# A nanobody against ribosomal silencing factor RsfS

The starting design was a 119-residue nanobody (VHH) that lay across the strands and neighbouring loops of RsfS, the ribosomal silencing factor from Pseudomonadota, touching it with all three CDR loops. All structures and binding effects described here were predicted by computation rather than measured in a laboratory.

Target sequence: MISEELVNIVVDALEDIKAYDIDVINVSKITSMFEYIVIASADSSRQTKSLANHVQEKVKAAGGKVYGMEGEQTGEWLLVDLGDVIVHIMLPVAREYYNLKALWSGQN

Starting nanobody: QGQLVESGGGLVQPGGSLRLSCADAGSSSFGDFFAWYRQAPGKERELVARITLSSGTMYADFVKGRFTISRDNAKSTLYLQMNSLKPEDTAMYYCARFEFDLNDLYEYWGQGTRVTVSA

Modelled complex:
Amino acid sequence: MISEELVNIVVDALEDIKAYDIDVINVSKITSMFEYIVIASADSSRQTKSLANHVQEKVKAAGGKVYGMEGEQTGEWLLVDLGDVIVHIMLPVAREYYNLKALWSGQN
Amino acid sequence: QGQLVESGGGLVQPGGSLRLSCADAGSSSFGDFFAWYRQAPGKERELVARITLSSGTMYADFVKGRFTISRDNAKSTLYLQMNSLKPEDTAMYYCARFEFDLNDLYEYWGQGTRVTVSA
């Protein structure tokens, strides 16, 4: 399965459970570790967990591999490792922290 | 954030074992990935294995169960247990840490440790 196909499956799965502010970032020219990063927002920890599970189910059904999932304990920021694609699912509080980290790391 | 420092490389015979270590004086954050890469002379640097804080792992196909990546989070130390070594495994082995950012991935690399597998 090519990474573009995997990204489409992920985005569709995120839309199924009503994630919003979905960003797809191609990082293949920046690093050899991943090809895409997908970022999505949700409004509750229950929703973030449902999103992560749904992404995993859809990816497995399409013949993709799921290497791991992080952050399920709190549900504030979940990471799903799909190999070439990394999925981040965040509550607004995590989104705010993320924005502050970006400002701290460099100039925009 | 501290510098990544690899150790444990050396000369071994085919079939032998080595354990590589990587000391990272920096703290870990959610979303960080830790990896071992290798580079043989005249070849491109290639991923060997990567791991997350929750011990989710990914291995390159050539590993075929021979290597195990692990991390001691309390000591901030990354390991690569290398078993059943082959001459093809001869390379410089690099420890890497990747931090997620909105627009960029921040990469931190060690200087490498040499592994030589020969009779």

Residues are numbered sequentially along each chain, not by an antibody scheme. In CDR1, Phe30 rested near the target's Trp77 and Phe33 near its Met33 and Phe34. CDR2 faced the target's acidic Glu70 and Asp81. In CDR3, Phe98 touched the target's Met33, while Phe100 sat among its Ile37, Ile39, Trp77, His88 and Tyr98. Each trial made one or two swaps in the working design, meaning the best nanobody up to that point.

## The CDR1 rings and the start of CDR2

In trial 1, the predicted effect of F33N was to reduce binding relative to the starting design. The nanobody's Phe33 had lain against the target's Met33, Phe34, Leu79, Asp81 and Ile86, a mostly hydrophobic patch. The variant could not be placed reliably on the target, but a small, polar asparagine was probably a poor cover for that surface. Phe33 stayed.

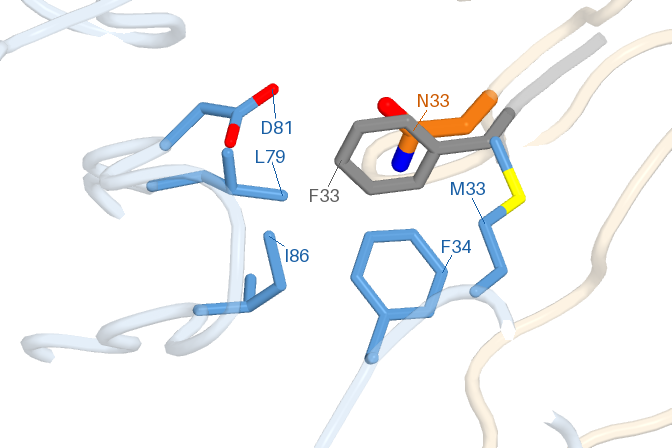
F33N, with the old side chain in gray, the new one in orange, and target residues Met33, Phe34, Leu79, Asp81 and Ile86 in blue. Each close-up shows one of several predicted models, with close polar atoms joined by dashes; the text goes by what most predictions agree on, which may be fewer bonds.

Trial 2 combined F30I with F33N, and the prediction, in a word, was worse. The nanobody's Phe30 had spanned the target's Glu70, Gly71, Trp77, Leu78 and Leu79, and without either CDR1 ring no dependable binding position emerged. Isoleucine is hydrophobic but lacks a broad, flat face. Since F33N had already done harm alone, the effect of F30I remained unknown, and neither swap was kept.

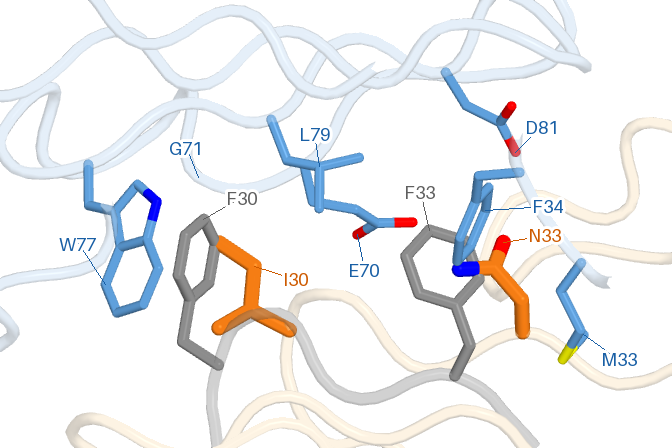
F30I and F33N beside target residues including Met33, Phe34, Glu70, Trp77 and Leu79.

Trial 3 evaluated R50Y, which hurt predicted binding. Arg50, in CDR2, had formed a salt bridge with the target's Asp81 and hydrogen bonds to the backbone of its Met33 and Gly83. Tyrosine has no positive charge and cannot donate hydrogen bonds in several directions, which likely explained the loss, although the variant's placement was uncertain. Arg50 was retained.

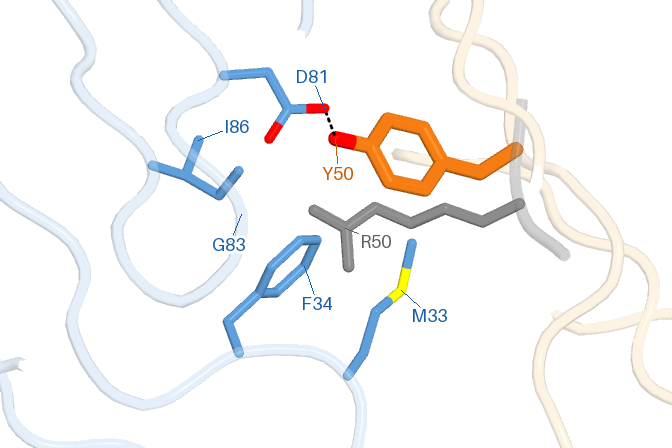
R50Y with target residues Met33, Phe34, Asp81, Gly83 and Ile86.

What F33K and T52R did together in trial 4 was to reduce computed binding sharply. The first put a charge where the nanobody's Phe33 had covered hydrophobic side chains. The second replaced CDR2's compact Thr52, hydrogen-bonded to the target's Glu70, with a long arginine. The target's nearby acids might seem to invite positive charges, but burying such long, charged groups may have cost too much. No reliable complex was available to apportion the blame, and both swaps were dropped.

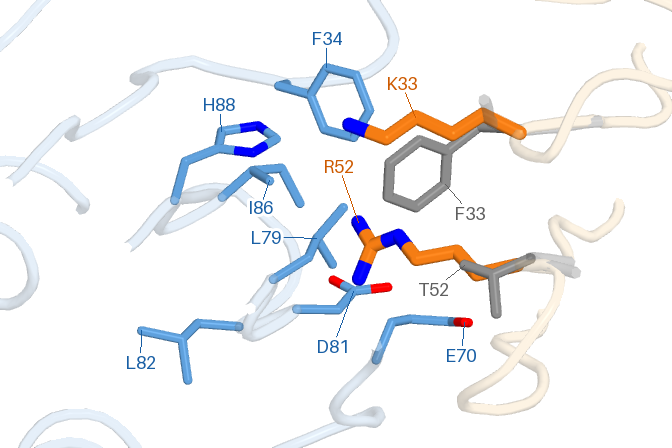
F33K and T52R laid onto the earlier design's pose, with target residues including Phe34, Glu70, Leu79, Asp81 and Ile86.

## The CDR2 turn and the edges of the site

The one-word prediction for S54L, in trial 5, was better. Ser54 of CDR2 had hydrogen-bonded to the target's Glu70 through both side chain and backbone. Leucine simply leaned against that glutamate, though the backbone bond reappeared in later models. Elsewhere, the nanobody's Ala35 came into contact with the target's Met33. The serine hydroxyl was apparently dispensable, but the contacts did not clearly explain the gain. S54L entered the working design.

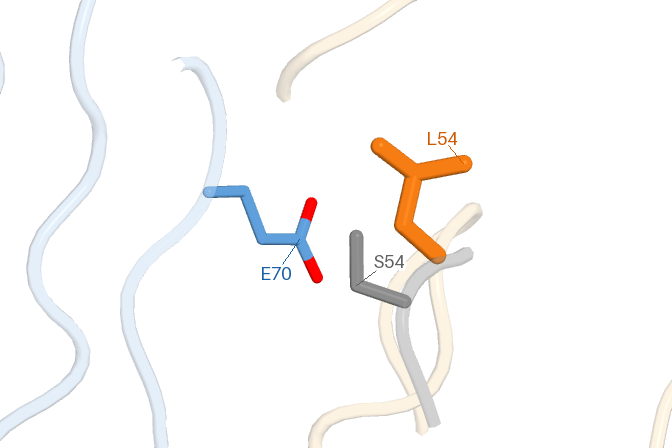
S54L next to the target's Glu70.

Trial 6 tested M58K with L102P, a pair that greatly helped predicted binding. In CDR2, Lys58 kept methionine's contacts with the target's Tyr67 and Gly83 and added a salt bridge to its Asp84, although that bridge did not persist in later models. In CDR3, Pro102 stayed against the target's helical edge and adjoining loop, keeping the contact with Tyr98 and gaining one with Ala102. The nanobody's Phe98 also reached the target's Ile30.

A better charge match or a loop stiffened by proline could have been responsible, but neither swap was tried alone. Both were carried forward.

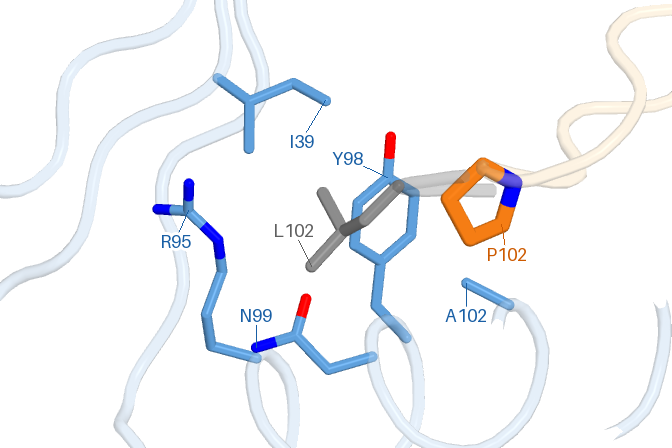
L102P with target residues Ile39, Arg95, Tyr98, Asn99 and Ala102.

In trial 7, N103I did essentially nothing to modelled binding. Asn103 of CDR3 had touched the target's Ala102 and Ser105, and isoleucine kept only the Ser105 contact. This spot near the target's C-terminus seemed to care little whether the side chain was polar or hydrophobic. The working design kept its asparagine.

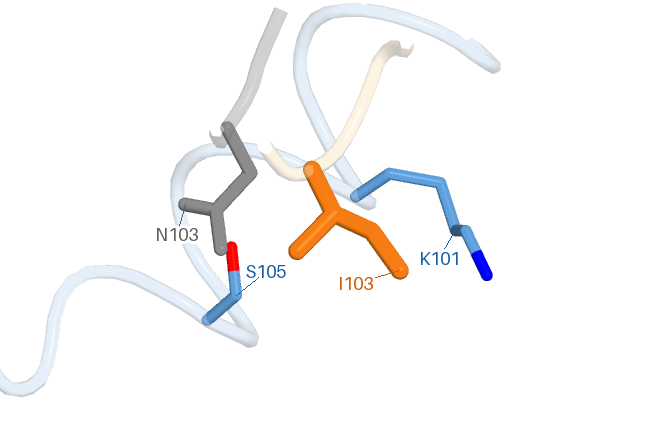
N103I, with the old binder laid onto the new pose, near target residues Lys101 and Ser105.

Summed up briefly, the prediction for F30S with T52K in trial 8 was far worse. Serine could hardly cover the stretch of target from Trp77 to Leu79 as the nanobody's Phe30 had, and lysine brought a long, charged chain to the place where threonine had met the target's Glu70. Either might have disrupted the fit, but the variant gave no trustworthy structure to check. Both swaps were discarded.

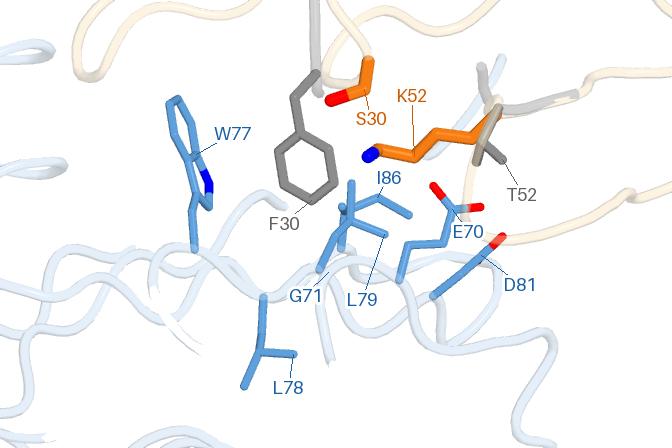
F30S and T52K laid onto the earlier design's pose, with target residues including Glu70, Trp77, Leu78, Leu79 and Asp81.

## CDR2 along the target's Glu70 strand

Binding was computed for G56I in trial 9, and the swap helped. Gly56 of CDR2, with no side chain, had only grazed the target's Glu70. Isoleucine lay along the target's Tyr67, Gly68, Met69 and Glu70, reached its Asp81, and made a backbone hydrogen bond to Glu70. The nanobody's Arg50 also gained contact with the target's Phe34. The branched side chain probably filled space that glycine had left empty over the strand, and G56I joined the working design.

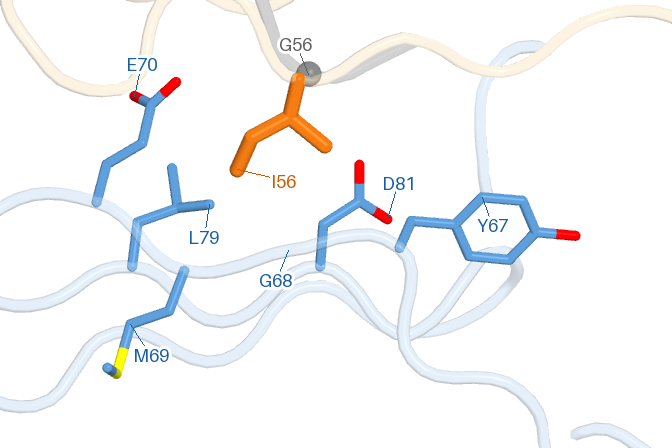
G56I with target residues Tyr67, Gly68, Met69, Glu70, Leu79 and Asp81.

Trial 10 paired T52A with L54G, and their effect on predicted binding was essentially nil. The nanobody's Ala52 lost threonine's hydrogen bond to the target's Glu70 and scarcely reached it, while Gly54 kept a backbone bond to Glu70 without leucine's side-chain contact. Unless the swaps offset each other, neither the threonine hydroxyl nor the leucine side chain was essential with Ile56 present. The pair was not adopted.

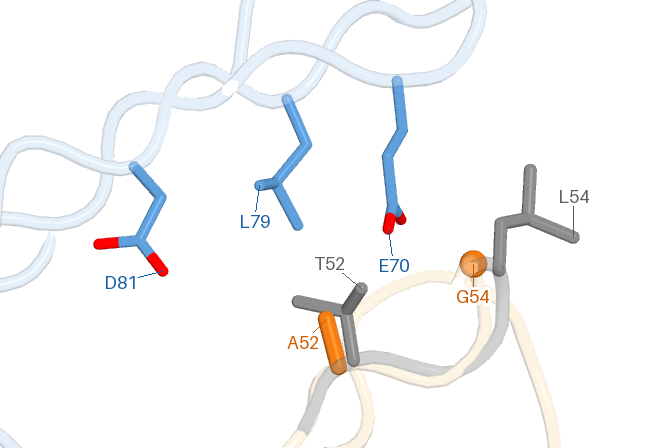
T52A and L54G with target residues Glu70, Leu79 and Asp81.

For I56V with E107P, in trial 11, the computed verdict was worse. The nanobody's shorter Val56 lost the contact with the target's Met69 and the backbone bond to its Glu70. In CDR3, Pro107 touched the target's Ile30 and Thr31 but gave up glutamate's hydrogen bond to Thr31 and its contact with Met33. Thinner coverage of the strand was a plausible cause, as was proline's constraint on the backbone, and the trial could not separate them. Ile56 and Glu107 stayed.

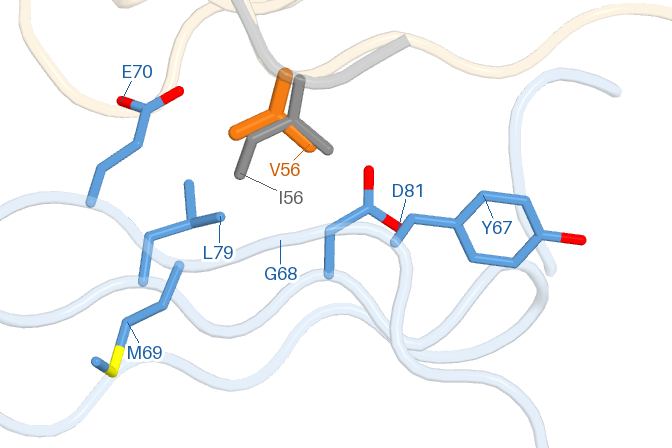
I56V with target residues Tyr67, Gly68, Met69, Glu70, Leu79 and Asp81.

Trial 12 evaluated T52F, which badly hurt predicted binding. The new ring exchanged threonine's hydrogen bond to the target's Glu70 for contacts with its Leu79, Asp81 and Ile86. At the same time, the nanobody's Phe33 lost its own hold on Leu79 and Ile86. Because alanine had been tolerated in trial 10 without the hydrogen bond, bulk was the likelier problem: Phe52 appeared to crowd Phe33 off part of its patch. The swap was rejected.

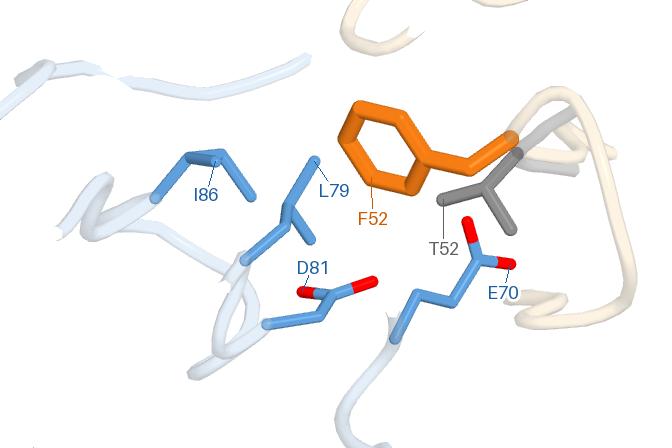
T52F with target residues Glu70, Leu79, Asp81 and Ile86.

## Around the target's Met33 loop

What F33D and E107K did to modelled binding in trial 13 was to reduce it severely, and the variant had no reliable placement. Aspartate put a negative charge where the nanobody's Phe33 had met hydrophobic side chains, close to the target's own Asp81. Lysine reversed the charge of the nanobody's Glu107, which had hydrogen-bonded to the target's Thr31. The result agreed with the other polar replacements of Phe33, though E107K may have contributed. Neither was kept.

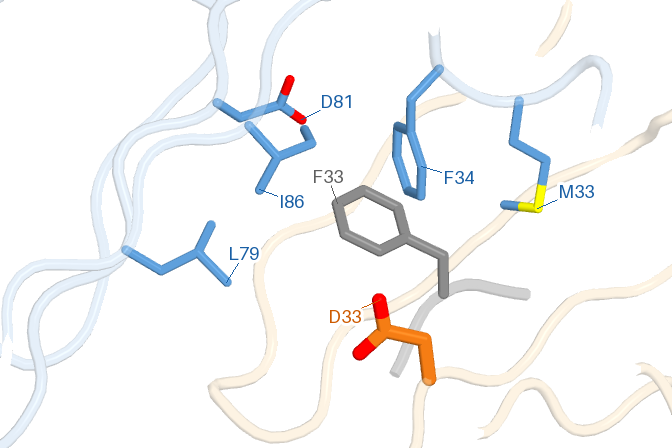
F33D with target residues Met33, Phe34, Leu79, Asp81 and Ile86.

In a word, the prediction for R97Y in trial 14 was neutral. At the base of CDR3, arginine and tyrosine alike only brushed the target's Met33, so the position probably had little direct role. The nanobody's Phe33 lost contact with the target's Leu79 at no evident cost. The working design was unchanged.

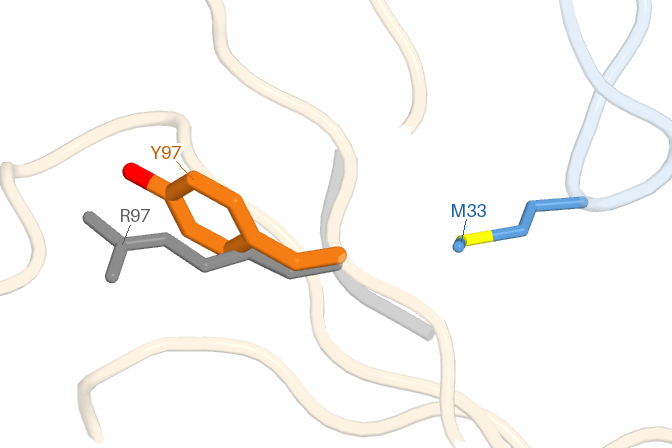
R97Y near the target's Met33.

Trial 15 assessed L105H with E107L, which neither helped nor hurt predicted binding. In CDR3, His105 kept leucine's contact with the target's Ile25 and extended to its Val27 and Ile30. The nanobody's Leu107 rested on the target's Ile30 and Thr31 but lost the hydrogen bond to Thr31 and the contact with Met33. Farther off, the nanobody's Asp101 gained a salt bridge to the target's Lys101. Gains and losses may have cancelled, and the pair was left out.

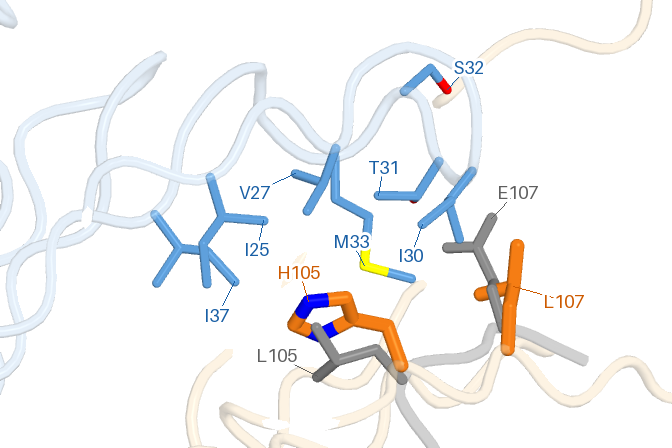
L105H and E107L with target residues including Ile25, Val27, Ile30, Thr31 and Met33.

## Beside the target's Tyr67 and Asp84

In trial 16, K58R made essentially no difference to computed binding. Lys58 of CDR2 had lain against the target's Tyr67 and Gly83. Arginine kept those contacts and added hydrogen bonds to Tyr67 and the Gly83 backbone, along with a salt bridge to the target's Asp84. The richer contacts did not account for the flat result, although polar bonds that compete with water often yield little. Lys58 stayed.

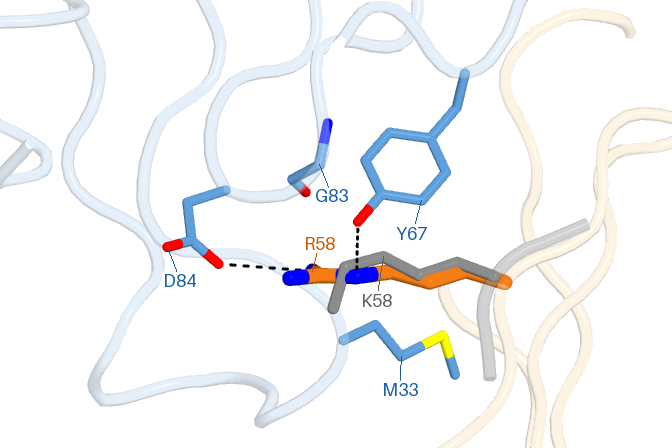
K58R with target residues Met33, Tyr67, Gly83 and Asp84.

## The whole interface

The best design overall was the working design from trial 9, carrying S54L, G56I, M58K and L102P. It was predicted to bind far better than the start, and its interface was modelled with confidence.

Final nanobody: QGQLVESGGGLVQPGGSLRLSCADAGSSSFGDFFAWYRQAPGKERELVARITLLSITKYADFVKGRFTISRDNAKSTLYLQMNSLKPEDTAMYYCARFEFDPNDLYEYWGQGTRVTVSA

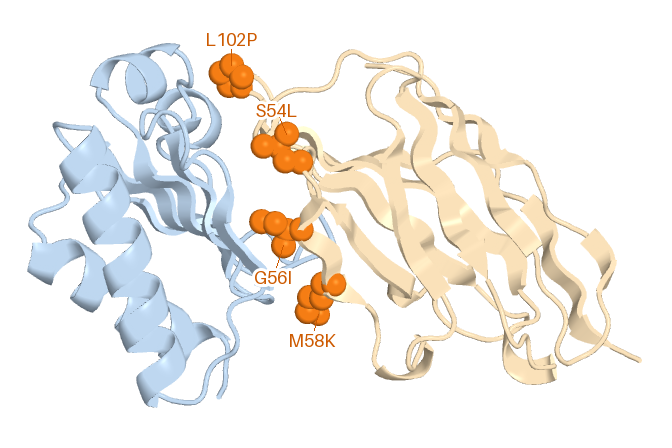
The whole final complex, with the target in pale blue, the nanobody in pale orange and the side chains that differ from the start as orange spheres.

The predictions favored a binder that covered the target's hydrophobic strands and Met33 loop while pairing with the acids beside them. The clearest requirements on the nanobody were Phe33, a hydrophobic ring over the target's Met33, Phe34, Leu79 and Ile86, and Arg50, a positive charge at the target's Asp81. The nanobody's Phe30, Phe98 and Phe100 also made broad contacts, although Phe30 was only changed alongside other swaps and the other two were never varied.

In CDR2, the predictions favored a small residue at position 52 and isoleucine at 56, lying along the target strand from Tyr67 to Glu70. Leucine was preferred to serine at 54, though its side chain later seemed dispensable. Lys58 and CDR3's Pro102 were favored as a pair, with arginine serving about equally at 58. Nanobody positions 97, 103 and 105 tolerated the swaps tried, and 107 accepted leucine alongside His105.

The changes to avoid, on these predictions, were polar or charged residues at nanobody position 33, loss of the arginine at 50, and bulk at 52, where a large side chain could gain contacts at its neighbour's expense.